Variants of a minibinder against ribosomal protein bS16

The target was bS16 from Bacillota, a protein of the small ribosomal subunit. Its sequence, which may represent a single domain, was: MIKIRLARLGAKKKPIYRVVVADVRNARNNGRPVATIGQYDPAKSLSEALTVDTEAALEWLGKGAQPTDTIRSLFKRAGIMAQFEASKK

The starting design was a 92-residue helical minibinder: SIFEGMSLSELFGILGNRLNQALQRPGKSLSTVIKVIKAFRKRASEISPEFRKLNKELYKLIKKDFKVSKKDFKKFEKLAKKIFKIIDKADQ

In silico complex, binder last:
């Protein structure tokens, strides 16, 4: 229902992505996400490529937001999945 | 607490992302970073002396208010860059 996914920025040669929360129940796939919680620049080094508002990510995950496979991998790299699983006790 | 049971890879990931957040939004709480630093102390044999030194400097910078003051932001930025280089090498 609510998904966390990458959204591509513009038509640039070197794509940079936003990490967005989107409601798939909307009748159309418009460019209006419910929230933007981070940025992913694959051209940067591993530790610098992803910046995510961890508190926001944990909140949306706790509300049942479903990360895409790509977001799940990025969140795992950033330790967000480990924090989420630990918070569920 | 929960950080003591995590892998080094997970702890490095949390540290890196939290430092990136703080670089973009000065004043963001770094209380989680303090917990991660304490978890690293318990695993001193698994991390380099350089990384331990950088964690010690980071702790001193943020321990009082769990935040980086505007006056210390340049120092924090330099420290974070050094930590990022170590994290990236460890992920190899």
């Amino acid at each position: 229902m609510i998904k966390i996914r990458l959204a591509r920025l513009g038509a640039k040669k070197k794509p940079i992505y936003r990490v967005v929360v989107a409601d798939v129940r909307n009748a159309r796939n418009n460019g209006r996400p419910v929230a933007t919680i981070g940025q992913y620049d694959p051209a940067k080094s591993l530790s610098e490529a992803l910046t995510v508002d961890t508190e926001a990510a944990l909140e949306w995950l706790g509300k049942g937001a479903q990360p895409t496979d790509t977001i799940r991998s990025l969140f795992k790299r950033a330790g967000i999945m480990a924090q989420f699983e630990a918070s569920k006790k | 607490s929960i950080f003591e049971g995590m892998s080094l890879s997970e702890l490095f990931g949390i540290l890196g992302n939290r430092l990136n957040q703080a670089l973009q939004r000065p004043g963001k709480s770094l209380s989680t970073v303090i917990k991660v630093i304490k978890a690293f102390r318990k695993r001193a044999s698994e991390i380099s002396p350089e990384f331990r030194k950088l964690n010690k400097e980071l702790y001193k910078l943020i321990k009082k208010d769990f935040k980086v003051s505007k006056k210390d932001f340049k120092k924090f930025e330099k420290l974070a860059k050094k930590i990022f280089k170590i994290i990236d090498k460890a992920d190899q």

The site on the target included a stretch from Ser45 to Glu55, where a short strand (Leu50 to Val52) lay between helical segments, and a mostly helical patch from Lys76 to Ser87. All structures and binding effects described here came from computation rather than measurement. Each variant was built on the best design up to that point, called the working design.

Together, Ile2Lys and Glu10Asp were predicted to benefit binding. Lys2, in the binder's opening loop, rested on target Ala86 as isoleucine had, and Asp10 in helix 1 kept the contact with target Ala82. Binder Gln21 traded a hydrogen bond to target Thr54 for packing against Thr51, and binder Asp91 left target Leu46. These contacts did not explain the gain. Both edits were carried forward.

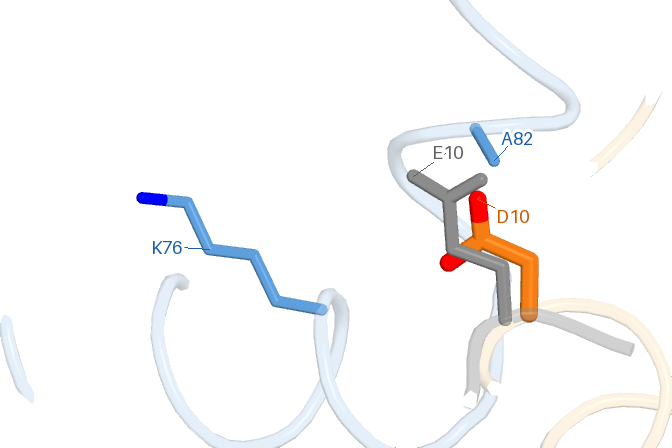
Glu10Asp beside target Lys76 and Ala82, with the old side chain gray, the new one orange and target residues blue. Throughout, dashed lines are the polar contacts of just the one model drawn; the text goes by what most predictions agree on, which may be fewer bonds.

With Gly16Ala and Gln21Ile in helix 1, the computed affinity rose. The methyl group of Ala16 met target Ser47, which glycine had only grazed. Ile21 stayed against target Thr51 but gave up the glutamine's packing and hydrogen bond with Val52. Added nonpolar contact or a steadier helix may have helped, though neither edit was tested alone. Both joined the working design.

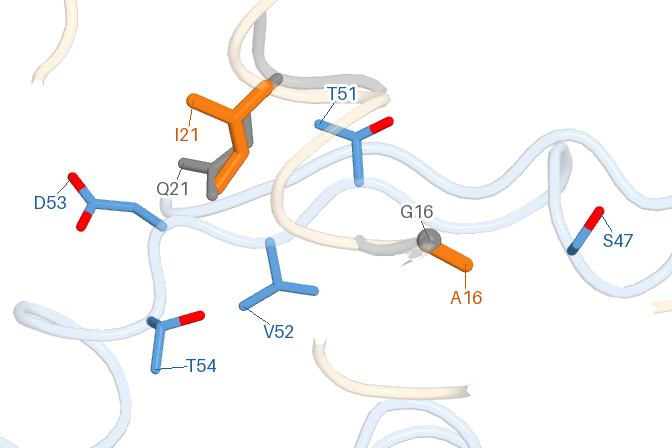
Gln21Ile and Gly16Ala with target Ser47 and Thr51 to Thr54.

The variant with Ala16Gln and Asn20Asp was modelled as binding far less tightly than the working design and was discarded. It had no reliable bound arrangement. In helix 1, Asn20 had hydrogen-bonded to the target backbone at Ser47 and Leu50. Aspartate cannot donate such bonds to backbone carbonyls, and the larger Gln16 may also have crowded target Ser47.

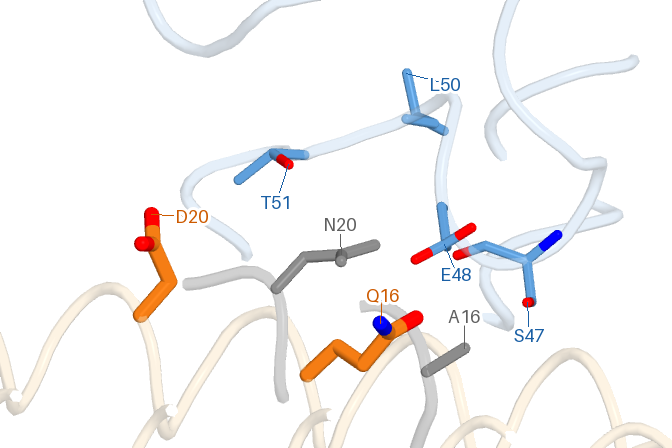
Asn20Asp and Ala16Gln, overlaid on the earlier pose, with target Ser47, Glu48, Leu50 and Thr51.

The Gly13Glu and Asn20His variant was predicted to lose much of its affinity and was not kept. Its placement was uncertain. A histidine ring may not have fitted where the amide had, while Glu13 put bulk and charge where helix 1 had skimmed target Arg77, Ala78 and Gly79.

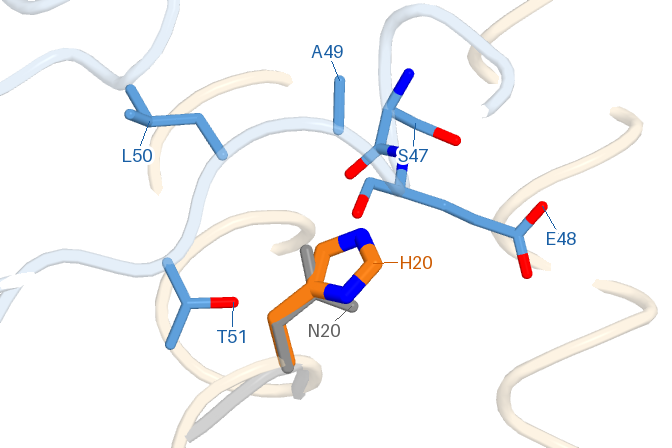
Asn20His, overlaid on the earlier pose, with target Ser47 to Thr51.

Ile14Gln with Arg18Leu gave a much weaker predicted binder, which was set aside. In helix 1, Gln14 replaced nonpolar packing on target Gly79 and Gln83 with hydrogen bonds, and Leu18 lost the salt bridge to target Glu55. The binder shifted, and its Lys2, Phe3 and Met6 lost contacts with target Ala86, Gln83 and Ala82, respectively. The new polar bonds apparently could not compensate.

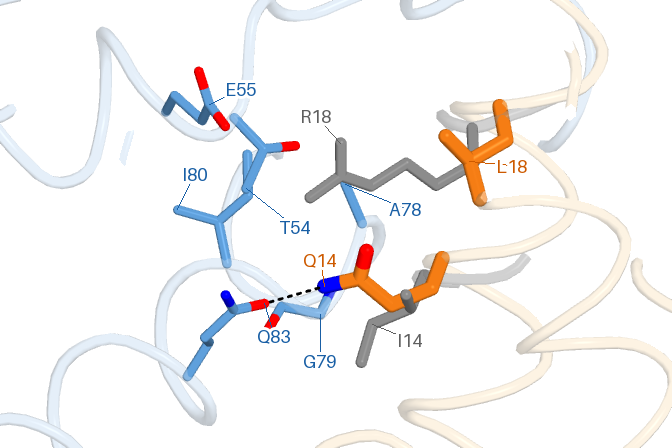
Ile14Gln and Arg18Leu with target Glu55, Ala78, Gly79 and Gln83.

Met6Lys and Ile14Asn were computed to be very harmful to binding and were dropped. No dependable complex emerged. Binder Met6 had covered target Ala82 and Gln83, next to Ile14, so making both polar probably stripped this patch of its hydrophobic partners.

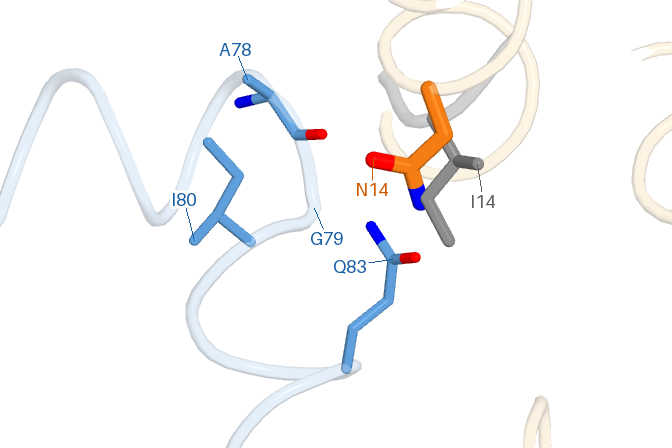
Ile14Asn, overlaid on the earlier pose, with target Ala78, Gly79, Ile80 and Gln83.

When the binder carried Arg25Pro and Asp88Ala, its predicted affinity fell steeply, and its position on the target became unclear. Loop residue Arg25 had only brushed target Asp53, whereas Asp88 in helix 4 had hydrogen-bonded to target Ser45 and Ser47. An alanine side chain cannot do so, although proline may also have distorted the loop. Neither edit was kept.

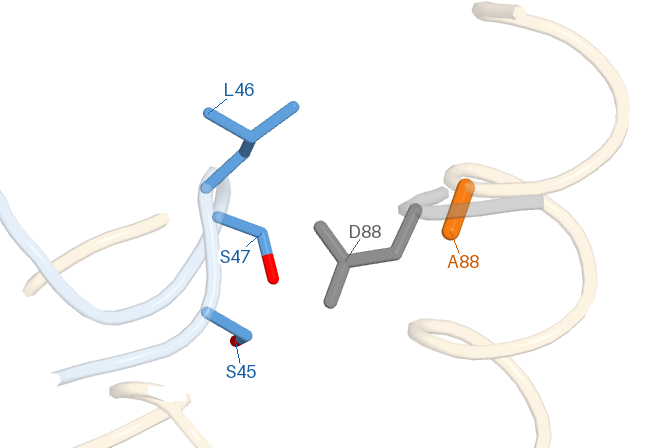
Asp88Ala, overlaid on the earlier pose, with target Ser45, Leu46 and Ser47.

The Phe84Met and Asp88Glu variant was expected to bind far less tightly and was rejected. In helix 4, Met84 touched target Ser47 but no longer Glu48. Glu88 bonded to the backbone of target Leu46 instead of the serines, suggesting that it was too long for them. Binder Ile14, Ala16 and Asn17 also lost contacts.

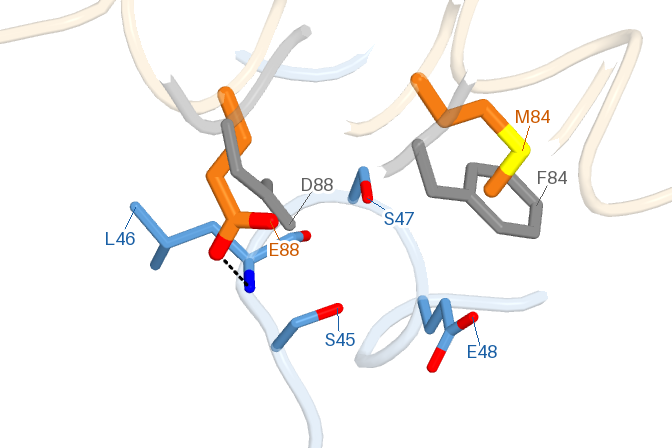
Asp88Glu and Phe84Met with target Ser45 to Glu48.

The Ser9Lys and Asn20Arg variant lost a great deal of computed affinity and was not retained. Binder position 9 had no lasting target contact in either form. Arg20 bonded to target Thr51 and the Ser47 backbone but missed Leu50, and binder Ile14, Gln24 and Ile87 lost contacts. Simply supplying a hydrogen-bond donor seemed insufficient.

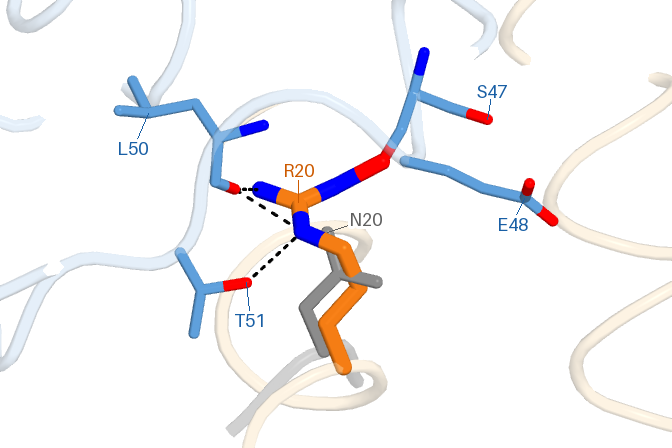
Asn20Arg with target Ser47, Glu48, Leu50 and Thr51.

Arg25Leu with Phe84Ala made a far weaker predicted binder that could not be placed reliably. Alanine removed the ring that had lain across target Ser47 and Glu48, a plausible cause, though the loop edit may have contributed. The working design was unchanged.

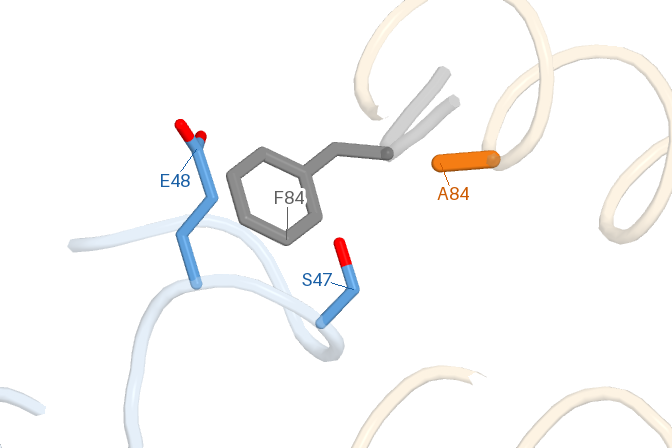
Phe84Ala, overlaid on the earlier pose, with target Ser47 and Glu48.

Lys2Val and Asn17Gln were strongly detrimental to modelled binding and were discarded. From helix 1, Asn17 had hydrogen-bonded to target Thr54 and the Val52 backbone while resting on Ala78. Glutamine kept only the Val52 bond, perhaps because of its extra length. Val2 scarcely reached target Ala86, and binder Phe3, Met6 and Gln24 lost contacts.

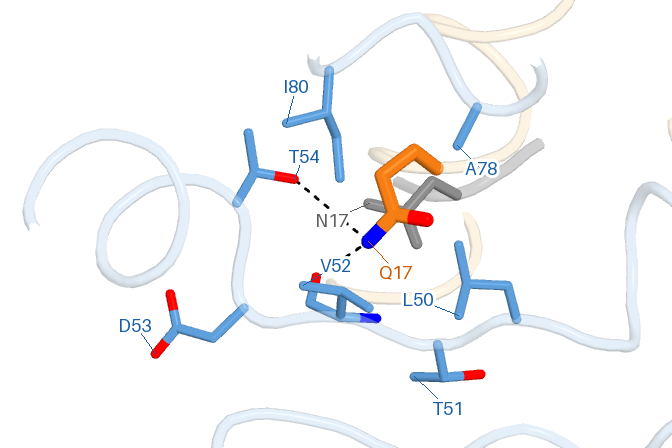
Asn17Gln with target Val52, Thr54, Ala78 and their neighbours.

With Phe84His and Asp91Met in helix 4, predicted affinity increased. His84 still lay against target Ser47 and Glu48, and its backbone bonded to Ser47. Where Asp91 had made no stable contact, Met91 reached target Leu46, Ser47 and Arg77, plausibly burying nonpolar surface with its flexible chain. Binder Gln24 lost its hydrogen bond to target Thr51. Both edits entered the working design.

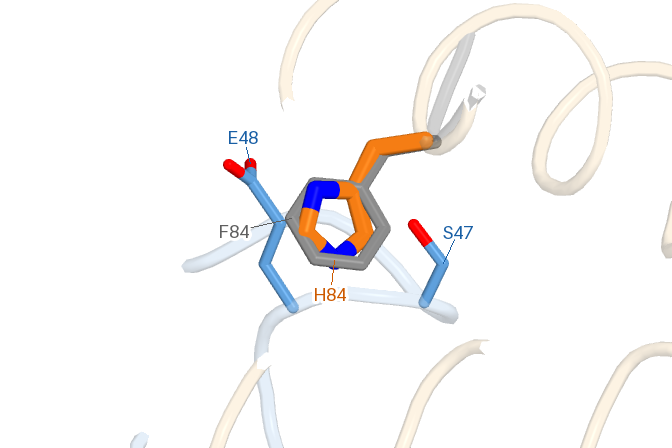
Phe84His with target Ser47 and Glu48.

The Ile14Val and Lys38Glu variant was modelled as binding about as tightly as the working design. Valine, also branched at its beta carbon, preserved the backbone hydrogen bond with target Ala78 and the packing on Gly79, though not on Gln83. Position 38 in helix 2 had no persistent target contact, and binder Gln24 regained its bond to target Thr51. The edits were not adopted.

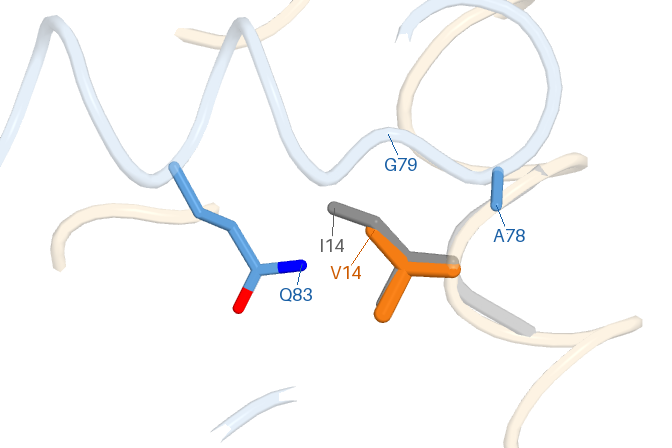
Ile14Val with target Ala78, Gly79 and Gln83.

The Asp10Leu and Met91Tyr variant was predicted to lose affinity and was dropped. Leu10 still met target Ala82. Tyr91 retained target Leu46 and Ser47 but not Arg77, and binder Ile14 lost its backbone bond to target Ala78. A rigid ring may have fitted less well than methionine.

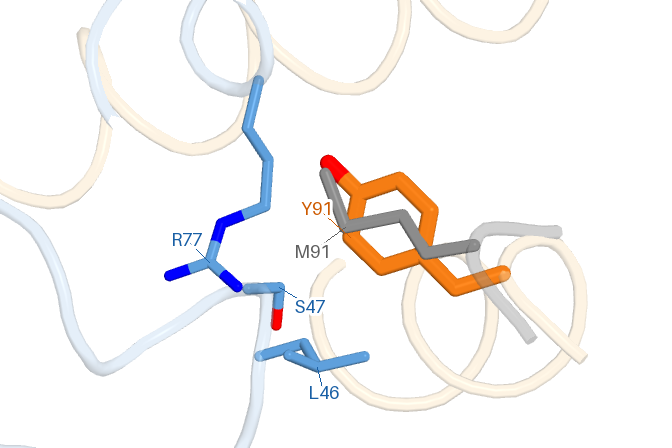
Met91Tyr with target Leu46, Ser47 and Arg77.

Met6His with Ile14Leu yielded a weaker computed binder, which was not kept. His6 only grazed target Ala82, Gln83 and Ala86. Leu14 covered target Gly79 and Gln83 but lacked the backbone bond to Ala78, hinting that shape mattered as well as hydrophobicity. Binder Lys2, Asn17 and Met91 also lost contacts.

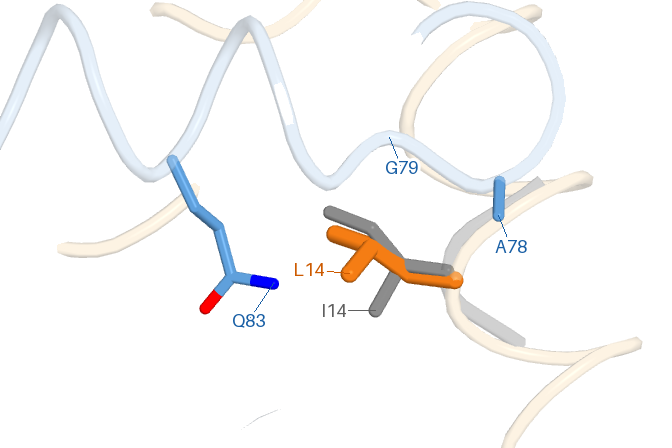
Ile14Leu with target Ala78, Gly79 and Gln83.

Asn20Lys and Asp88Gln were predicted to harm binding severely and were rejected. No trustworthy bound structure resulted. Both edits lengthened short side chains that had bonded to the target backbone, Asn20 at Ser47 and Leu50 and Asp88 at Leu46 and Ser47, and probably disrupted that close fit.

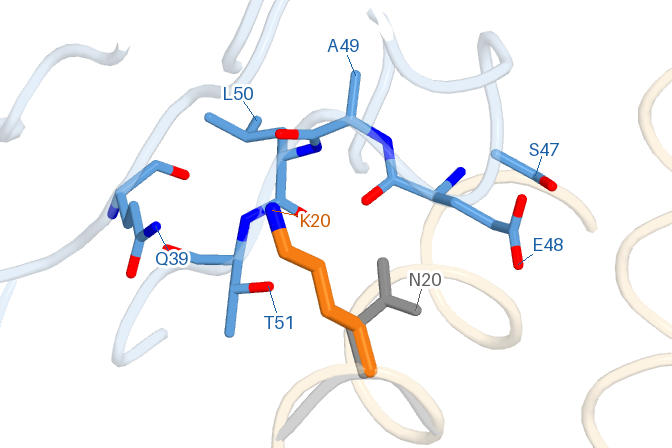
Asn20Lys, overlaid on the earlier pose, with target Gln39 and Ser47 to Thr51.

When the binder carried Phe66Gly and His84Phe, its computed affinity held steady. Loop position 66 did not engage the target, and Phe84 reproduced the histidine's contacts, including the backbone bond to target Ser47. This suggested that the earlier gain from Phe84His and Asp91Met came mainly from methionine. The working design stayed as it was.

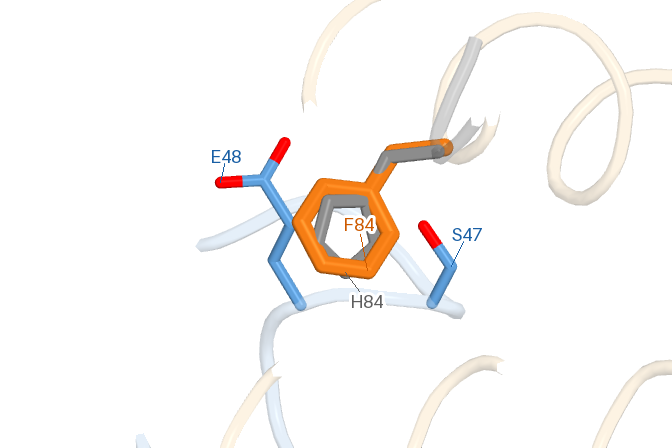
His84Phe with target Ser47 and Glu48.

The Gln24Ile and Asp88Asn variant was expected to bind about as tightly as the working design and was not adopted. Ile24 in helix 1 remained against target Thr51. Asn88 kept the hydrogen bonds to target Ser45, Leu46 and Ser47, although binder His84 lost its backbone bond. Length and hydrogen bonding thus appeared to matter more than charge at position 88.

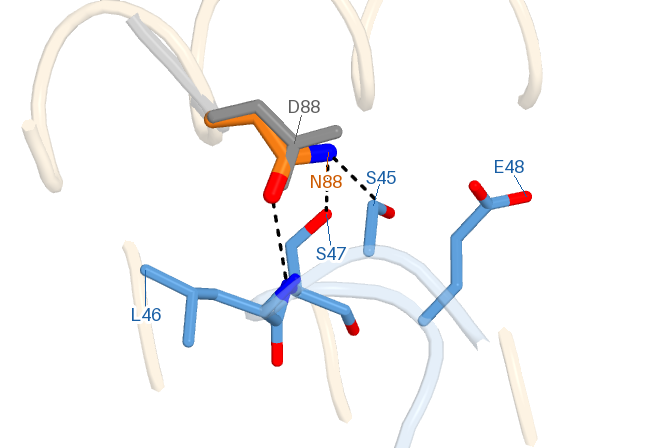
Asp88Asn with target Ser45 to Glu48.

The best design carried Ile2Lys, Glu10Asp, Gly16Ala, Gln21Ile, Phe84His and Asp91Met. It was predicted to bind far better than the start, with a confidently modelled interface. Its sequence was: SKFEGMSLSDLFGILANRLNIALQRPGKSLSTVIKVIKAFRKRASEISPEFRKLNKELYKLIKKDFKVSKKDFKKFEKLAKKIHKIIDKAMQ

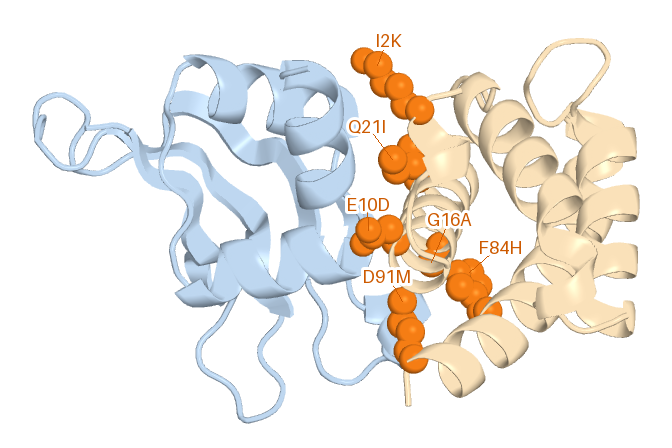
The final complex, with the target pale blue, the binder pale orange and side chains that differ from the start as orange spheres.

Overall, the predictions favored short polar binder side chains along the target's Ser45 to Thr54 stretch: asparagine at 17 and 20, and aspartate or asparagine at 88. Around these, they favored an aromatic ring at 84, methionine at 91, isoleucine or valine at 14, and Ala16 paired with Ile21. Met6 and the Arg18 salt bridge to target Glu55 also appeared worth preserving. They disfavored longer side chains at 17, 20 and 88, aspartate at 20, alanine at 84 or 88, polar residues at 6 and 14, and bulky ones at 13 and 16. Because the edits came in pairs, these preferences for individual positions remained inferences.